# A minibinder against FlgN

Target, flagellar protein FlgN from Bacillaceae: MQAEKLIQTLEKLLQLHQNLHKITLQKTESLKSENVEQIKELLKKEQMFLQAIKQIEAERIQETITFLGSEGDLTLSACIEKAKGEQKESLKVIAKEFKETMDKLKEANLLNRELTQQALQFVSISLDMLMPQESFTNYQRPDQNQTQTEKRRRSLFDSQV

Starting binder: QDAEESEETAARIREIAEALEERLEELDDDDERQRKIKEIAKEYLEIMLVNPTIEQYIKRFKL

All structures and binding outcomes here are computed, and none has been checked by experiment.

## The edges of the interface

Problem: A mutant binder has tryptophan in place of both Arg33 and Glu43, and valine in place of Asn51. The originals respectively touch target Leu130, pair with Lys40 and graze Leu43. What does this do to binding?

Solution: It leaves predicted binding about unchanged, so the starting binder remains the reference. Trp43 trades its salt bridge for packing against target Ile39, and Val51 meets target Arg113. Gains and losses may cancel.

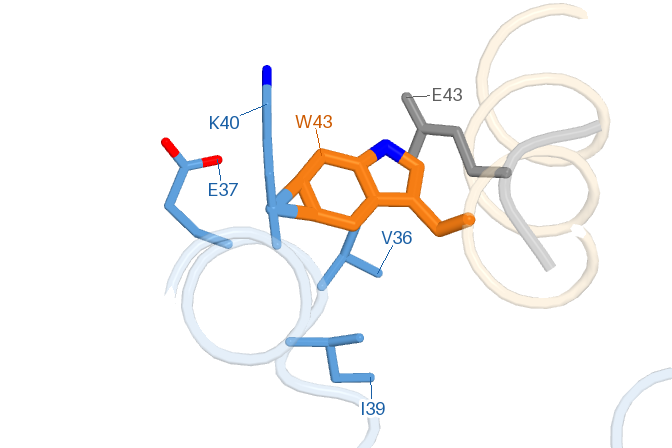
Tryptophan (orange) in place of Glu43 (gray), beside target Val36, Ile39 and Lys40 (blue). Here and below, any dashes link polar atoms that lie close in one sampled model; the text goes by what most predictions agree on, which may be fewer bonds.

Problem: Suppose tyrosine is put in place of Glu26, which rests against target Met131. What happens?

Solution: Little change is predicted. The ring keeps that contact, apparently adding nothing useful.

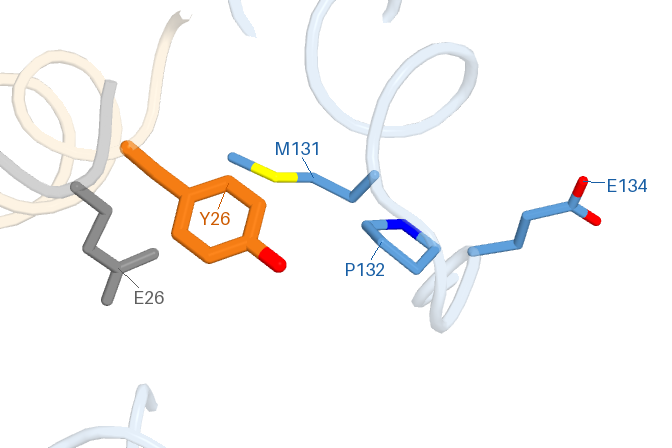
Tyrosine in place of Glu26, near target Met131.

Problem: Is binding gained or reduced with glycine in place of Leu24, glutamine in place of Asn51 and valine in place of Leu63? On the target, these touch Leu127, Leu43 (faintly) and the Leu10/Leu76/Phe98 cluster, respectively.

Solution: Reduced, in the prediction, with no reliable pose. Glycine may loosen the first helix, and valine may underfill the cluster.

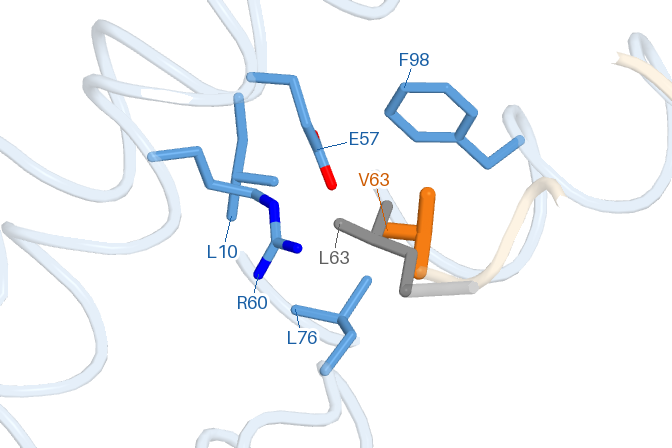
Valine in place of Leu63, among target Leu10, Leu76 and Phe98.

## The binder's two helices

Problem: What's the verdict on glutamate in place of Ile16, a first-helix residue without lasting target contact?

Solution: Favourable: predicted binding improves, and this becomes the reference. Glu16 also stays clear, but binder Ala41 and Ile47 gain contacts with target Val123 and Thr116. Perhaps the helices settle differently.

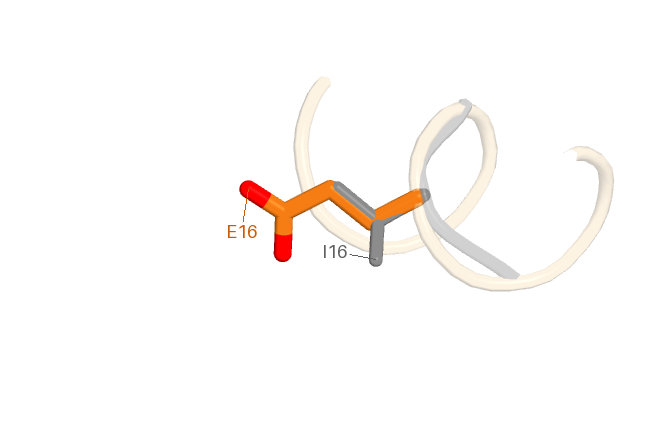
Glutamate in place of Ile16, with the old binder overlaid on the new pose.

Problem: Is it a downgrade to put aspartate in place of both Tyr44 and Glu55, and leucine in place of Ile58? Their target partners include Leu31 and Leu120, Arg113, and Leu105, respectively.

Solution: No, the prediction is essentially a lateral move, and the reference stands. The pose shifts and Asp44 loses most of the ring's packing. Asp55 keeps the salt bridge and adds a hydrogen bond to target Asn109, possibly compensating.

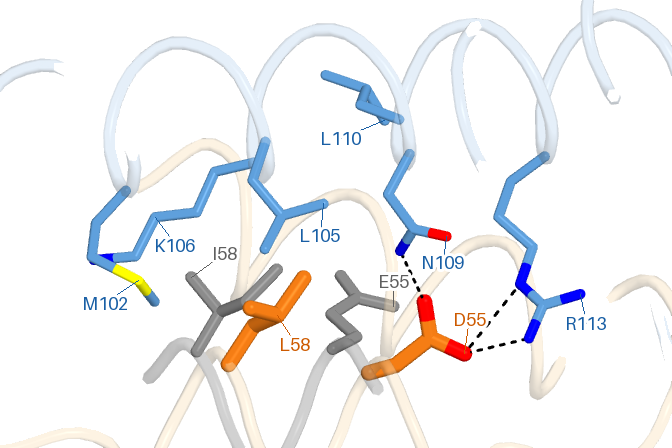
Leucine in place of Ile58 and aspartate in place of Glu55, near target Leu105, Asn109 and Arg113.

Problem: Binder Ile37 grazes target Leu130, Ile40 touches target Val36, and Ile47 lies against target Leu31, Ile39, Leu43 and Thr116. What do leucine, alanine and valine in their respective places do?

Solution: They impair predicted binding. The pose shifts, Leu37 meets target Leu130, Ala40 loses contact, and Val47 reaches only target Ile39 and Lys40. Thinner hydrophobic packing may be responsible.

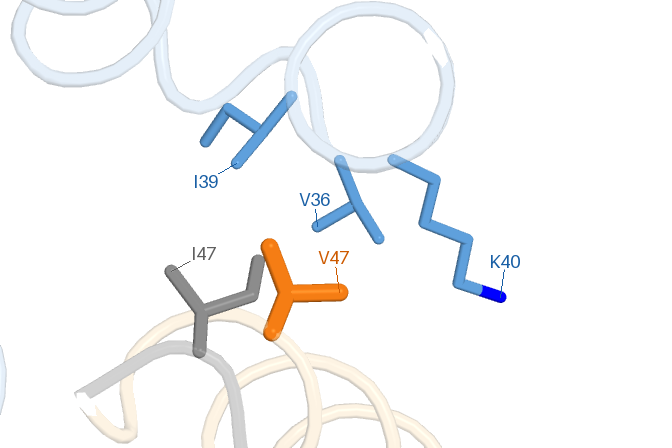
Valine in place of Ile47, old binder overlaid, near target Val36, Ile39 and Lys40.

Problem: Suppose a mutant has tyrosine in place of Glu46, alanine in place of Ile47, methionine in place of Val50 and leucine in place of Gln56. The first two originals touch target Leu43, Val50 skims target Glu46, and Gln56 has no steady partner. What happens?

Solution: Binding is predicted to improve, and all four changes enter the reference. Met50 lies against target Leu43 and Gln47, while binder Asn51 gains hydrogen bonds to target Asn109 and Arg113. Methionine's reach may help, though no change is tested alone.

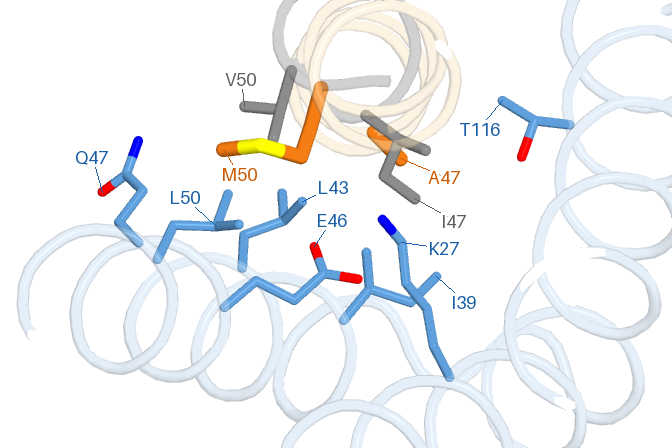
Alanine in place of Ile47 and methionine in place of Val50, near target Leu43 and Gln47.

## Around target Asn109 and Arg113

Problem: Is binding gained or reduced with glutamate in place of Arg14, which has no steady target contact?

Solution: Greatly reduced, as modelled. Glu14 has no partner either, yet target Arg113 loses its packing with binder Met48 and its hydrogen bond with binder Asn51. The charge reversal presumably acts indirectly.

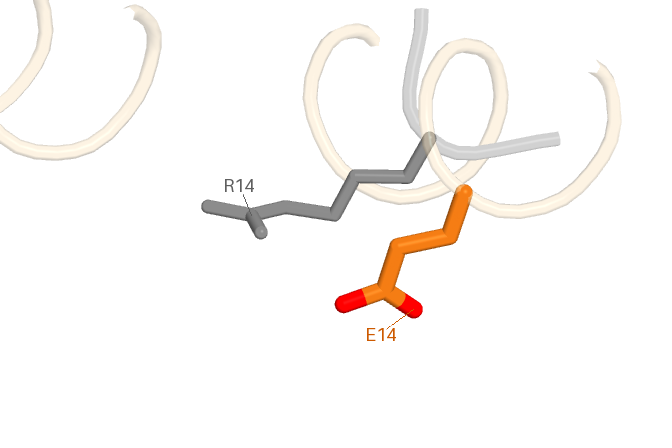
Glutamate in place of the binder's Arg14.

Problem: What's the verdict on aspartate in place of Leu24, with glutamine in place of both Asn51 and Glu55? Leu24 touches target Leu127, Asn51 hydrogen-bonds to target Asn109 and Arg113, and Glu55 pairs with that arginine.

Solution: Very unfavourable, with much weaker predicted binding and no dependable pose. Charging a hydrophobic contact and disturbing the polar network could both contribute.

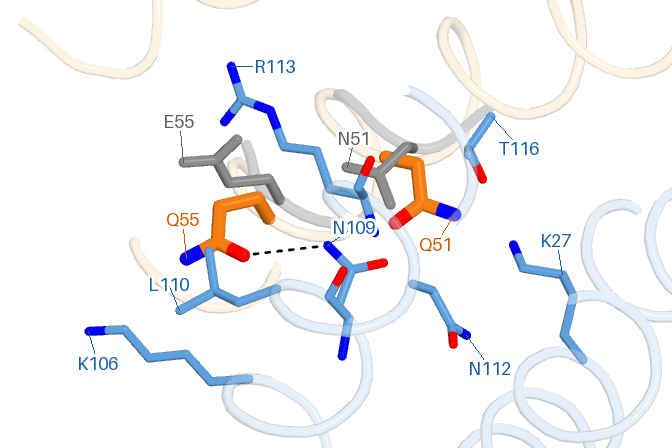
Glutamine in place of Asn51 and Glu55, near target Asn109 and Arg113.

Problem: Binder Ile54 sits against target Glu46 and Asn109. Should glutamine in its place be considered a downgrade?

Solution: Yes, a large predicted downgrade. Gln54 keeps both neighbours and hydrogen-bonds to target Glu46, but binder Asn51 loses its backbone bond to target Asn109, and binder Met48 leaves target Arg113. Nonpolar isoleucine probably seats this region better.

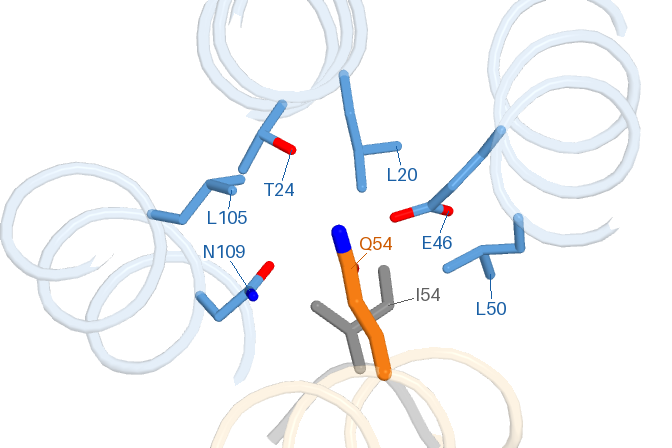
Glutamine in place of Ile54, near target Glu46 and Asn109.

Problem: What do phenylalanine in place of Glu21 and aspartate in place of both Glu25 and Glu55 do to binding? Only Glu55 steadily contacts the target, through a salt bridge to Arg113.

Solution: They enhance predicted binding and join the reference. Asp55 keeps the bridge, while the other two stay clear. Binder Tyr44 gains a hydrogen bond to target Leu31's backbone, and binder Leu45 regains target Leu120. The contacts don't reveal which change is responsible.

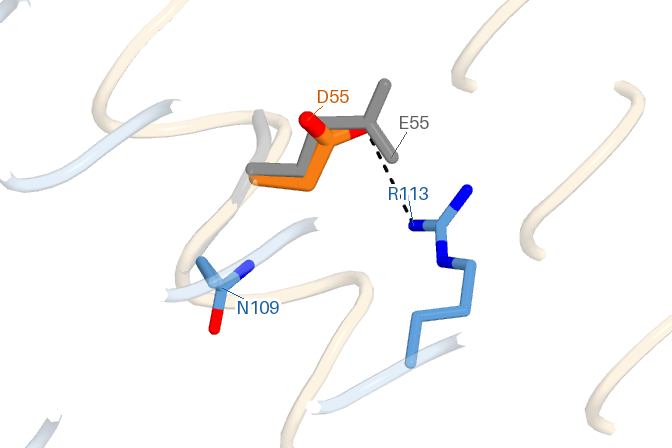
Aspartate in place of Glu55, near target Asn109 and Arg113.

Problem: Suppose we have arginine in place of Thr9, glutamate in place of Arg14 and glycine in place of Ala41. Thr9 brushes target Arg113, Arg14 lacks a steady partner, and Ala41 touches target Val123. What happens?

Solution: Binding is expected to weaken sharply. Arg9 brings like charge near target Arg113, and Gly41 keeps only glancing contacts. Still, Glu14 might suffice, given its effect alone.

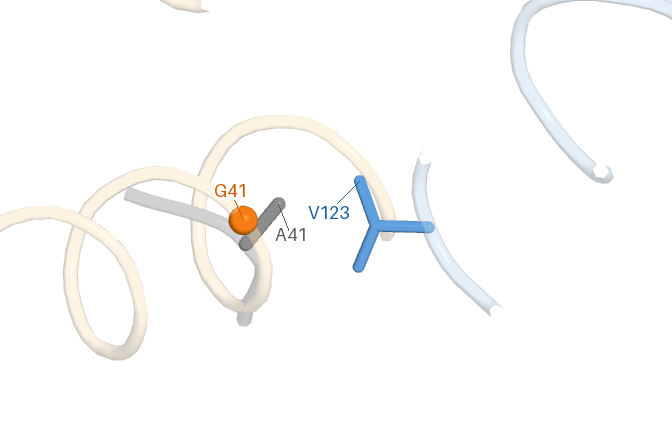
Glycine in place of Ala41, beside target Val123.

## The flanks, from target His17 to Met131

Problem: Is binding gained or reduced with lysine in place of Leu20, glutamate in place of Gln34, asparagine in place of Tyr57 and proline in place of Phe61? The first two touch target Leu120 and Leu130, and both rings meet target His17.

Solution: Predicted binding is greatly reduced, in a different pose. Lys20 meets target Phe136, Glu34 and Asn57 lose contact, and Pro61 retains only target Phe98. Lost aromatic packing plausibly contributes.

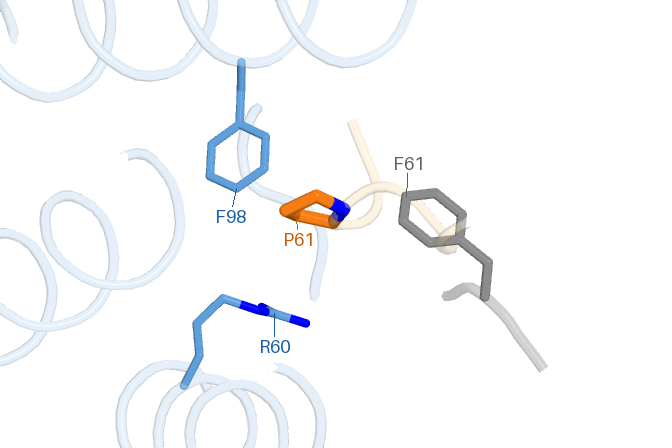
Proline in place of Phe61, old binder overlaid, near target Arg60 and Phe98.

Problem: What's the verdict on arginine in place of Thr9 and glutamate in place of Arg14 again, now with alanine in place of Ile40, which touches target Val36?

Solution: Unfavourable, with far weaker modelled binding. The pose shifts: Arg9 pairs with target Glu114, but Ala40 loses contact and binder Tyr44 loses its hydrogen bond. Glu14 is again a suspect.

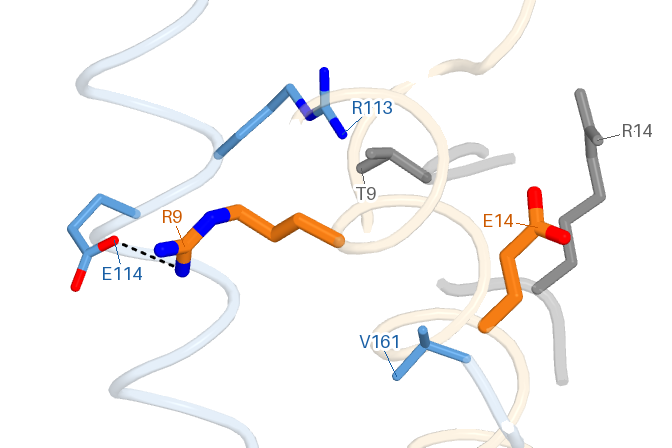
Arginine in place of Thr9 and glutamate in place of Arg14, with target Arg113 and Glu114.

Problem: Is glutamine in place of Glu26, which only brushes target Met131, a downgrade?

Solution: No, a lateral move in predicted binding, so the reference stays. Gln26 settles against that methionine, but as with tyrosine, the position seems tolerant.

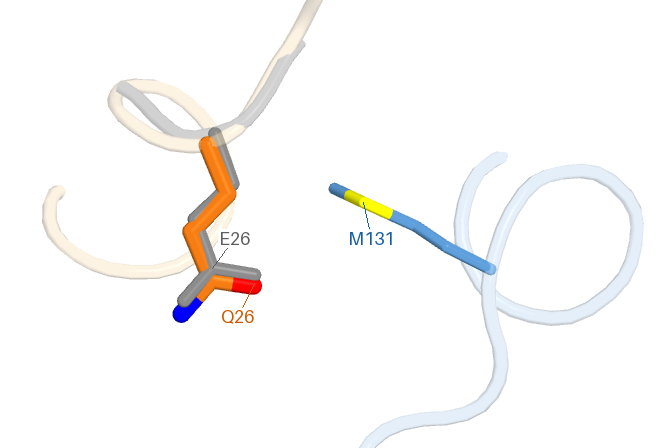
Glutamine in place of Glu26, beside target Met131.

Problem: A mutant has glutamate in place of both Arg23 and Tyr57, glutamine in place of Pro52 and leucine in place of Ile58. Arg23 bonds to target Ser124 and Asp128, and Tyr57 to target His17; Pro52 grazes target Arg113, and Ile58 touches target Leu105. What does this do?

Solution: It impairs predicted binding. Gln52 and Leu58 keep the old contacts, but Glu23 merely skims target Met131 and Glu57 moves to target Leu50. The lost salt bridge and hydrogen bonds probably matter.

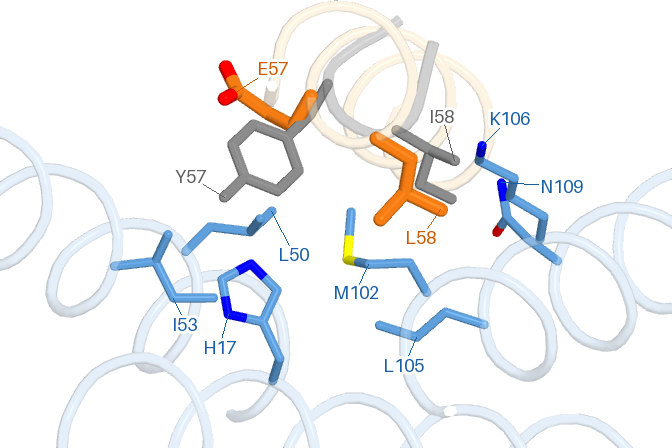
Leucine in place of Ile58 and glutamate in place of Tyr57, near target His17, Leu50 and Leu105.

Problem: Suppose arginine goes in place of Glu43, isoleucine in place of Met50 and proline in place of Ile58. Their target partners include Lys40, Leu43 and Leu105, respectively. What happens?

Solution: Predicted binding weakens greatly, and no trustworthy pose emerges. Proline may break the helix, and arginine may repel target Lys40.

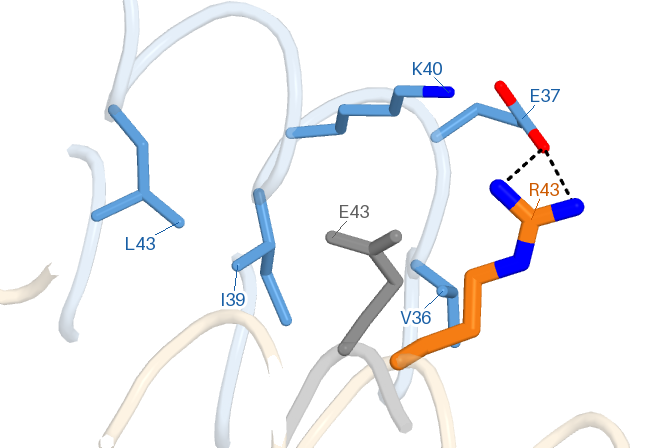
Arginine in place of Glu43, near target Val36 and Lys40.

## The whole interface

The best design carries Glu16, Phe21, Asp25, Tyr46, Ala47, Met50, Asp55 and Leu56, and is predicted to bind far better than the starting binder.

Final sequence: QDAEESEETAARIREEAEALFERLDELDDDDERQRKIKEIAKEYLYAMLMNPTIDLYIKRFKL

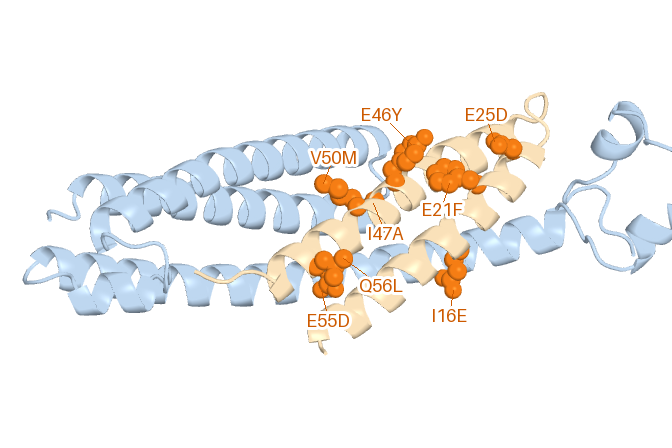
The final complex, with the target pale blue, the binder pale orange and changed side chains as orange spheres.

The predictions favour a long hydrophobic face with a polar centre, though most evidence comes from combined changes. On the binder, Leu20, Leu24, Tyr44 and Met48 cover the target helix around Leu120 and Leu127, and Met50 reaches target Leu43. Aromatic Tyr57 and Phe61 meet target His17, while aliphatic Ile58 and Leu63 lie against target Leu105 and Phe98. The favoured polar partners are Asn51 for target Asn109, an acid at position 55 for target Arg113, and Arg23 for target Asp128.

Single changes to the binder favour glutamate over isoleucine at 16, and argue against glutamate at 14 or glutamine at 54. Combined changes suggest also avoiding proline in the second helix, or stripping away Leu24 or the rings at 57 and 61.